# Reshaping a minibinder against a DUF4878 protein

We start with a helical minibinder of 81 residues, which lays its fourth helix across the target while its second helix makes contact alongside. The target is a DUF4878 domain-containing protein from a Thermoleophilaceae bacterium.

Target sequence: MEGAREAAEGYVQALKDGDGETACELLTRGAVDELEDRTRTDCADSLGALFGAVEGASEDLERLEVTDVNVAGRVATATISGGPGGRVTKELAKEGEEWRLTSPIGG

Starting design: MVKEEFIEIFRKISKNVDDGNEKEVKKNLKELLEAVKKNPISKKLKEELIEEAAKILSSDKKKDAYAAVVLLLDINMLFLQ

Structure prediction before any mutation:
Amino acid sequence: MEGAREAAEGYVQALKDGDGETACELLTRGAVDELEDRTRTDCADSLGALFGAVEGASEDLERLEVTDVNVAGRVATATISGGPGGRVTKELAKEGEEWRLTSPIGG
Amino acid sequence: MVKEEFIEIFRKISKNVDDGNEKEVKKNLKELLEAVKKNPISKKLKEELIEEAAKILSSDKKKDAYAAVVLLLDINMLFLQ
């Protein structure tokens, strides 16, 4: 349980910090592949392009927080809240001993 | 409409990349961020916009702009609920 919450919170914090490398490390291999297929660029460079080219993108994410985490075996869900009424649920999976998000950014 | 608003931003980005106007490209990407924040984008509309962005920002010179555009469309879900 703590591992899954820590991974979800770390991912959100990496996005807030504009830290694409750390954010990518908290994604499953499948999520990285999906992101790289979508952007046609490797994961770290994709997120670097976003945060480097779009001034204030990380600042707009400052309200995000992990509000709820539920673990069932080797999968978990984390709810990310941006404010009143705003919620997204992200799935995590355990790869080896590490919890990682199974989908990039907003989904 | 909303879809046409996004596509026009993609065209501005493409032109400014072609012209080497890096400062204007950043301005256009900020424009896109603001549009993303104020407009709900369904999953279907997002996929359509990504397809259009892929066409408009197709050259190797535009790959970083394309990546930023795709990720901006993707983060819409974090702002709108």

On the binder's fourth helix, L71 nestles among target residues including L35, L47 and L50, and Y66 lies against target T39 and R40. Salt bridges join binder D74 to target R38 and binder K37 to target D60. All structures and binding effects here are computed, not measured.

Each variant is made from the best design so far, our baseline, and compared with it. Residues are the binder's unless marked as the target's.

## K46L, D74Y and Q81E

When introduced into this binder, K46L, D74Y and Q81E impair predicted binding. They remove both a like charge near target R38 and the salt bridge to it, and alter the residue touching target G85. The variant cannot be placed reliably, so the cause stays open and we keep the starting design.

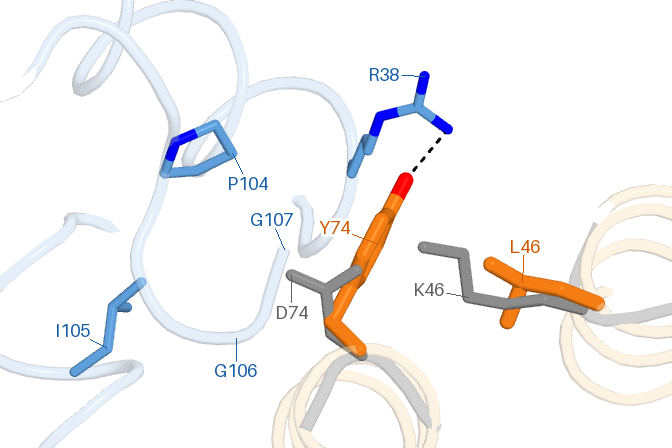
D74Y and K46L, with old side chains gray and new ones orange, near target R38 and P104 to G107 in blue. Dashes in these pictures mark polar contacts in a single prediction; the description keeps to bonds found in a majority of the models.

## L33M, A54V and Y66E

Let's talk about L33M, A54V and Y66E. They hurt predicted binding and are dropped. In the baseline, L33 touches target V54, and Y66 hydrogen-bonds to the backbone of target R38. Losing that ring may matter, but there is no dependable new pose to check.

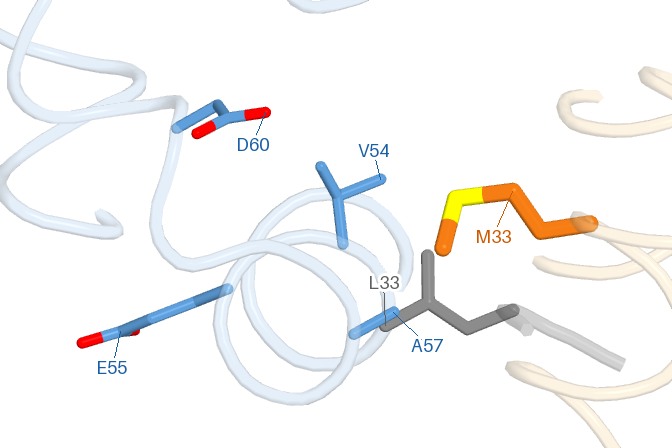
L33M beside target V54, E55, A57 and D60.

## K37H, A67M and L78Y

The K37H, A67M and L78Y replacements severely compromise predicted affinity, so the baseline stands. Histidine may weaken the pairing with target D60, and methionine may crowd target T39, where alanine fits. With the pose unresolved, both are guesses.

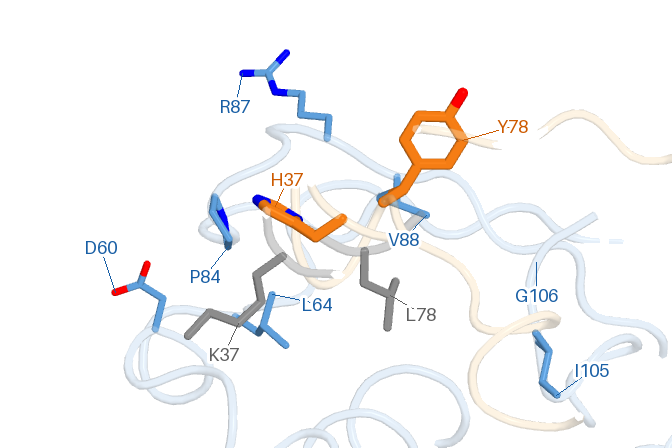
L78Y and K37H with target D60, P84, V88 and G106.

## K26L and Y66W

Introduced together, K26L and Y66W impair modelled binding, and neither is kept. K26 normally rests on target A53. Tryptophan might be too bulky for tyrosine's place on target T39 and R40, though the variant's placement is uncertain.

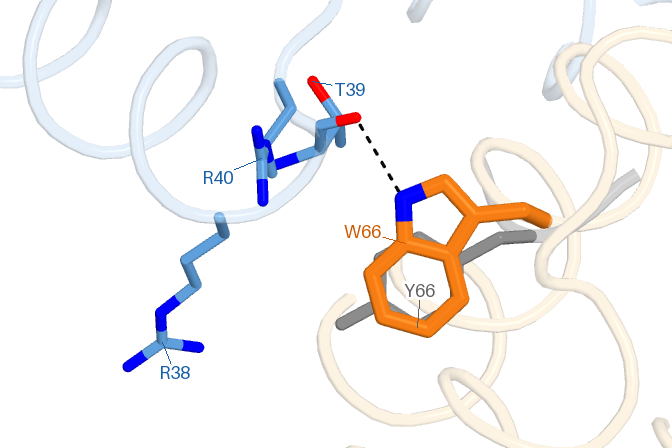
Y66W beside target R38, T39 and R40.

## K63N and D64L

Now take K63N and D64L. They help predicted binding. Both old side chains only graze the target, whereas N63 makes a backbone hydrogen bond with target T41 and L64 rests against target D45. Removing a negative charge near that aspartate plausibly helps the helix settle, and A68 now meets target A49, although some contacts elsewhere disappear. This becomes our baseline.

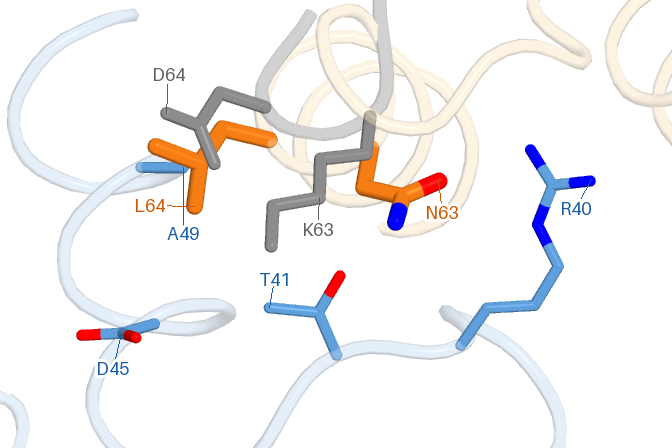
D64L and K63N with target T41, D45 and A49.

## L57V, Y66K and V70Y

The L57V, Y66K and V70Y replacements sharply reduce predicted affinity and are discarded. L57 has no lasting contact, but Y66 and V70 both cover target T39. Lysine near target R40 could be repelled, and tyrosine could overfill valine's space, but no trustworthy pose confirms either.

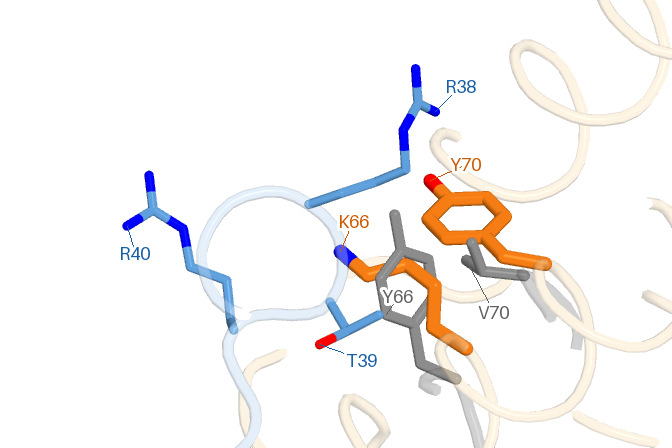
Y66K and V70Y beside target R38, T39 and R40.

## N63K, D74L and L78F

In this binder, N63K, D74L and L78F greatly impair predicted binding, leaving the baseline unchanged. The old residues provide the hydrogen bond to target T41, the salt bridge to target R38 and a faint touch on target V88. Without a reliable new pose, we cannot apportion blame.

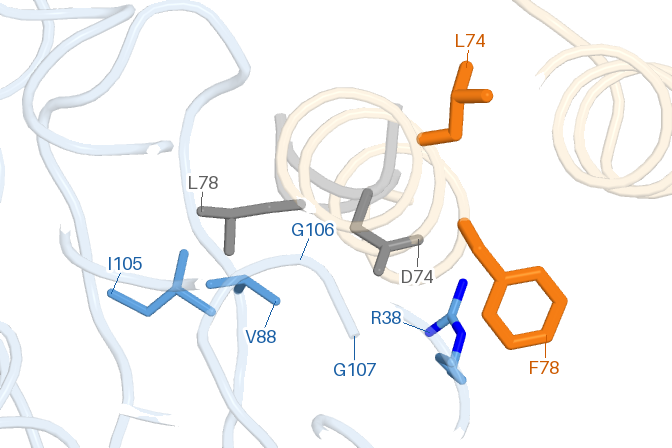
L78F and D74L near target R38, V88 and I105, with the variant laid onto the earlier pose.

## L33Y, I75G and L78F

Let's turn to L33Y, I75G and L78F. They help modelled binding. Y33 keeps leucine's contact with target V54, reaches target A57 and hydrogen-bonds to target D60, which leucine's side chain cannot do. F78 finds the hydrophobic target L15, while G75 gives up only marginal contacts, perhaps making room. Elsewhere, E47 pairs with target R38. All three carry forward, and L78F's appearance in both outcomes warns us against judging one replacement by its group.

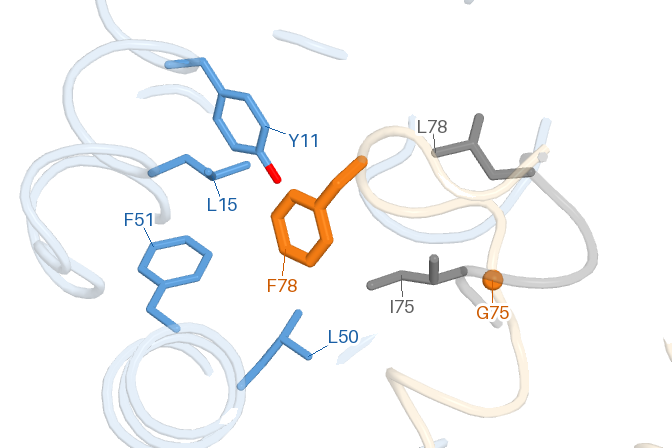
L78F and I75G near target Y11, L15 and L50, with the old binder laid onto the new pose.

## L64M, A67S and L72I

The L64M, A67S and L72I replacements compromise predicted affinity and are dropped. Positions 64 and 72 keep their partners, and S67 adds hydrogen bonds to target T39 and T41. However, K26 loses a salt bridge to target E55, and A68 leaves target A49. Extra hydrogen bonds apparently do not guarantee a better fit.

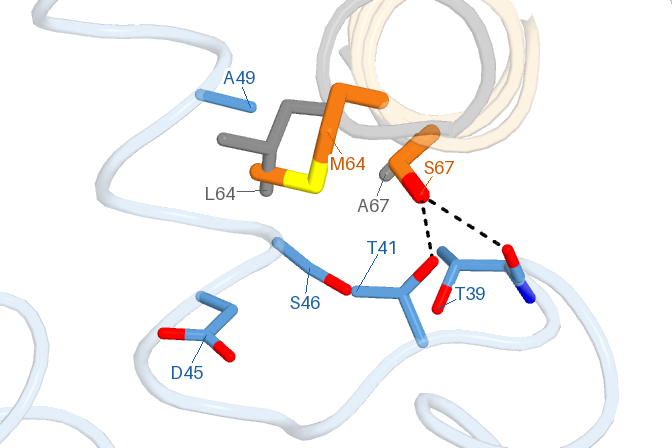
A67S and L64M with target T39, T41, D45 and A49.

## Y33F and Y66L

Once introduced, Y33F and Y66L impair predicted binding. F33 still touches target V54 and A57 but lacks the hydroxyl that bonds to target D60. L66 loses target R40 and scarcely reaches target T39. Either loss could explain the result, and both tyrosines stay.

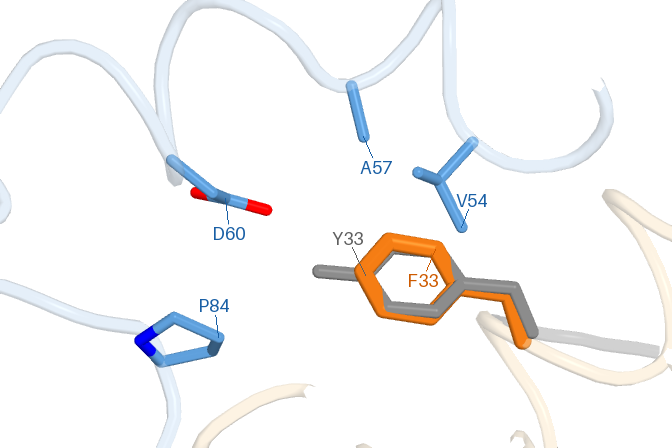
Y33F beside target V54, A57 and D60.

## Y66F, L71M and M77W

Consider Y66F, L71M and M77W. They leave predicted binding about the same. F66 preserves the contacts with target T39 and R40, suggesting that the ring matters more than its hydroxyl. M71 retains most of leucine's neighbours, and W77 trades target L50 for target L35 and P104. We keep the baseline.

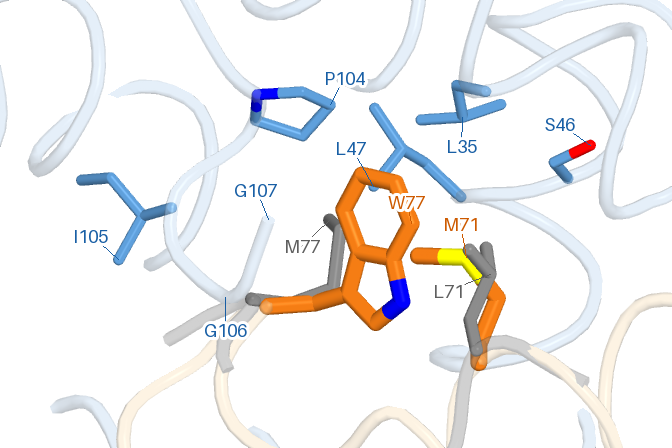
L71M and M77W with target L35, L47, P104 and I105.

## L29F, D74L and M77V

The L29F, D74L and M77V replacements boost predicted affinity. F29 puts a larger surface on target A53. L74 gives up the salt bridge to target R38 but stays on target I105, a natural partner for leucine. V77 lets go of target L50, while Y33 now also leans on target D60. Better hydrophobic matching may be responsible, though the contacts single out no replacement. This is the new baseline.

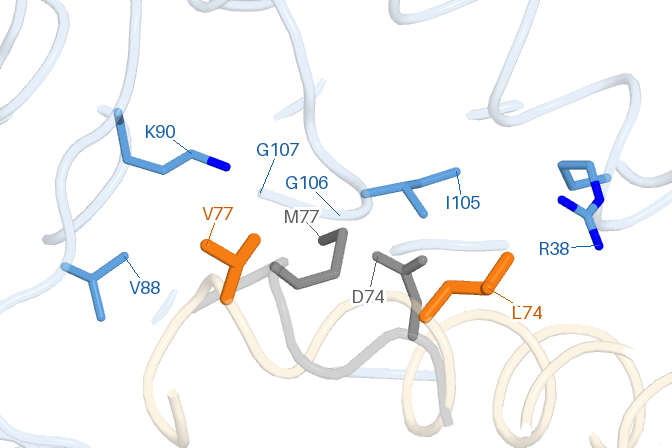
M77V and D74L near target R38 and I105, with the old binder laid onto the new pose.

## E47N and V77H

Added to this binder, E47N and V77H have little effect on predicted binding and are not adopted. N47 loses the salt bridge to target R38, and H77 only brushes target I105 and G107. That bridge therefore looks dispensable.

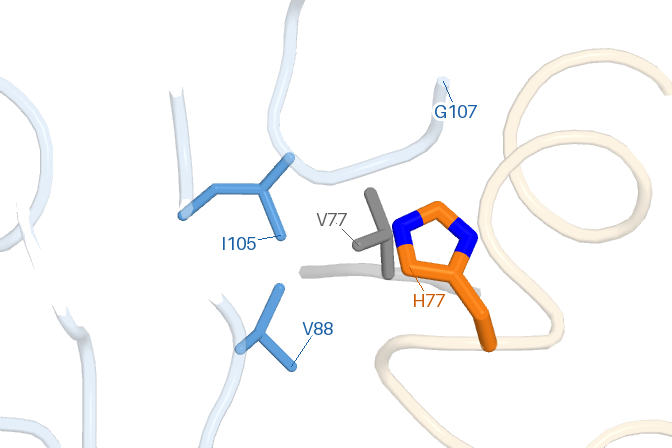
V77H near target V88, I105 and G107, with the old binder laid onto the new pose.

## Y33S, A68I and L72W

Let's look at Y33S, A68I and L72W. They hurt predicted binding badly. I68 and W72 touch more of the target, reaching its A53 and A57 respectively, yet target D60 loses both the Y33 hydrogen bond and the K37 salt bridge. The added bulk may wedge the partners apart, while serine is probably too short. The baseline holds.

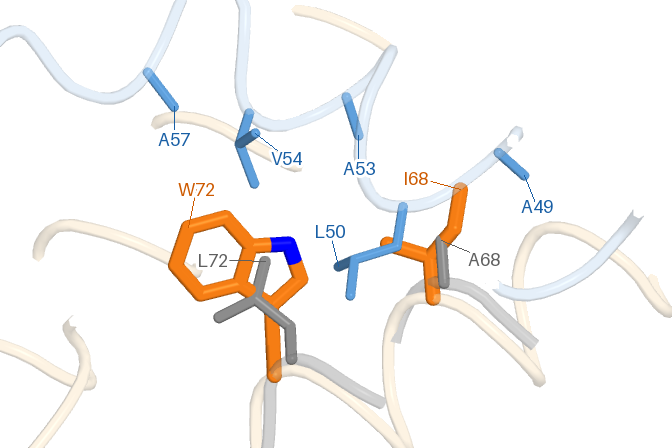
A68I and L72W against target A49, L50, A53 and V54.

## L64F and A68S

The L64F and A68S replacements strongly compromise predicted affinity and are set aside. F64 keeps target A49 but loses target D45, and S68 merely skims target A49, where alanine sits snugly. A rigid ring and a polar hydroxyl may fit this closely packed patch poorly.

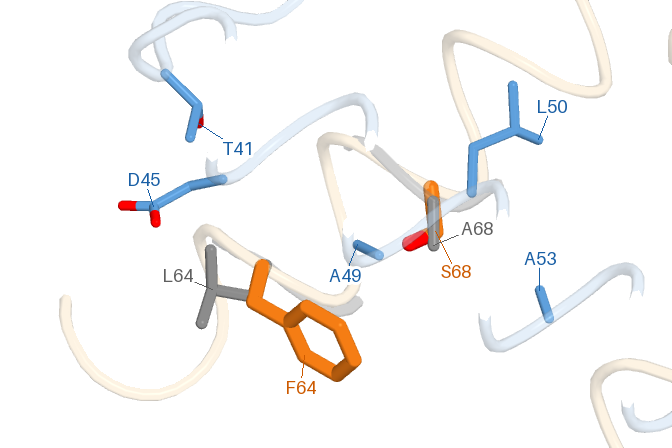
L64F and A68S with target D45, A49 and L50.

## N63K, L74D and V77H

Brought in together, N63K, L74D and V77H leave modelled binding essentially unchanged. K63 rests on target T41, D74 regains target R38, and H77, unlike valine, hydrogen-bonds to target Y11 and the backbone of target P104. F79 meanwhile leaves target L15 and target L64, possibly cancelling those gains. The baseline stays.

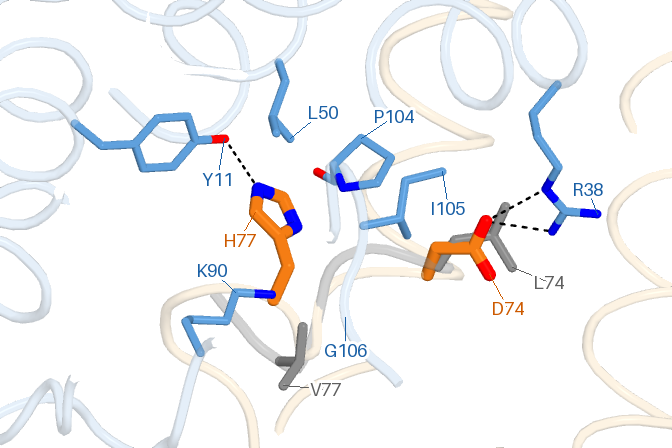
V77H and L74D with target Y11, R38, P104 and I105.

## E47N, N63K and V77H

Now for E47N, N63K and V77H. They hardly change predicted binding and are not kept. K63 and H77 meet target T41 and G106 respectively, while the bridge to target R38 and F79's backbone bond to target G85 disappear. E47N with V77H fares similarly, so N63K seems roughly neutral here.

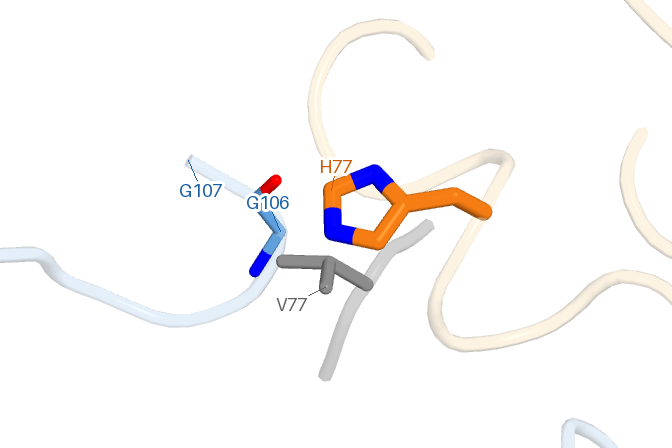
V77H near target G106 and G107, with the old binder laid onto the new pose.

## Y33V, Y66Q and Q81S

The Y33V, Y66Q and Q81S replacements severely compromise predicted affinity and are discarded. Q81 has only glancing contacts, so the likelier cause is removing the tyrosines from target D60 and T39, though the new pose is too uncertain to tell.

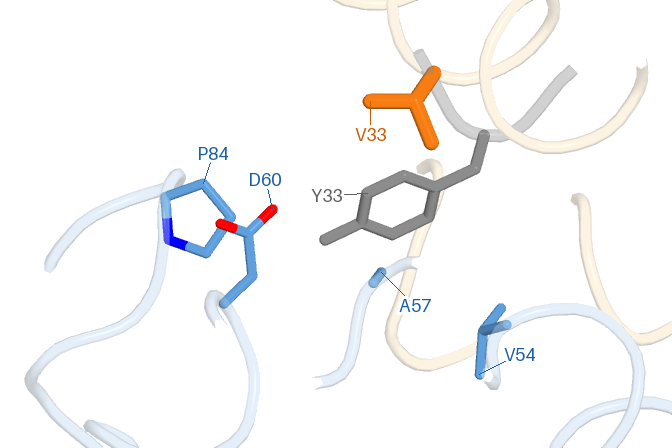
Y33V near target V54, A57 and D60, with the variant laid onto the earlier pose.

## L29F, L33Y, K63N, D64L, D74L, I75G, M77V and L78F together

These replacements make up the best design overall, which has a confidently modelled interface and far better predicted binding than the start.

Final design: MVKEEFIEIFRKISKNVDDGNEKEVKKNFKELYEAVKKNPISKKLKEELIEEAAKILSSDKKNLAYAAVVLLLLGNVFFLQ

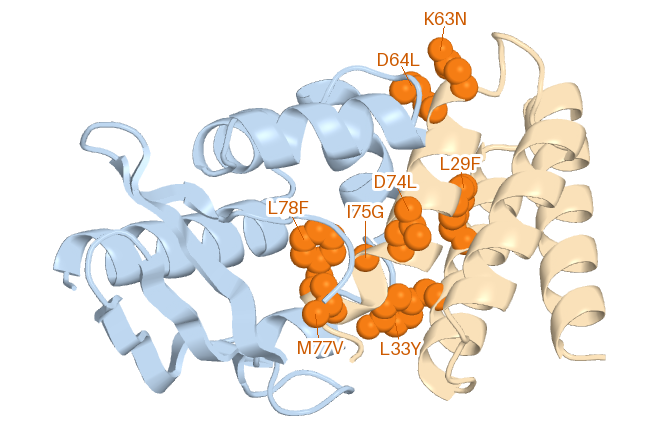
The final complex, with the target pale blue, the binder pale orange and side chains that differ from the start as orange spheres.

So what does this target want? The predictions favor a largely hydrophobic fourth helix, with L71 among target L35, L47 and L50, and leucines at 64, 72 and 74 against target A49, L50 and I105 respectively. Methionine appears tolerable at 71. They favor small alanines at 67 and 68, and tyrosine or phenylalanine at 66 over target T39. Further along, aromatic F78 and F79 cover target L50 and L15.

On the second helix, they favor Y33, with both ring and hydroxyl, and a positive K37, each engaging target D60. Salt bridges to target R38 seem optional, and positions 63 and 77 look permissive.

The predictions argue against losing the rings at 33 or 66, adding bulk at 67, 68, 70 or 72, and putting serine at 67 or 68. Because the replacements come in groups, each of these preferences remains an inference.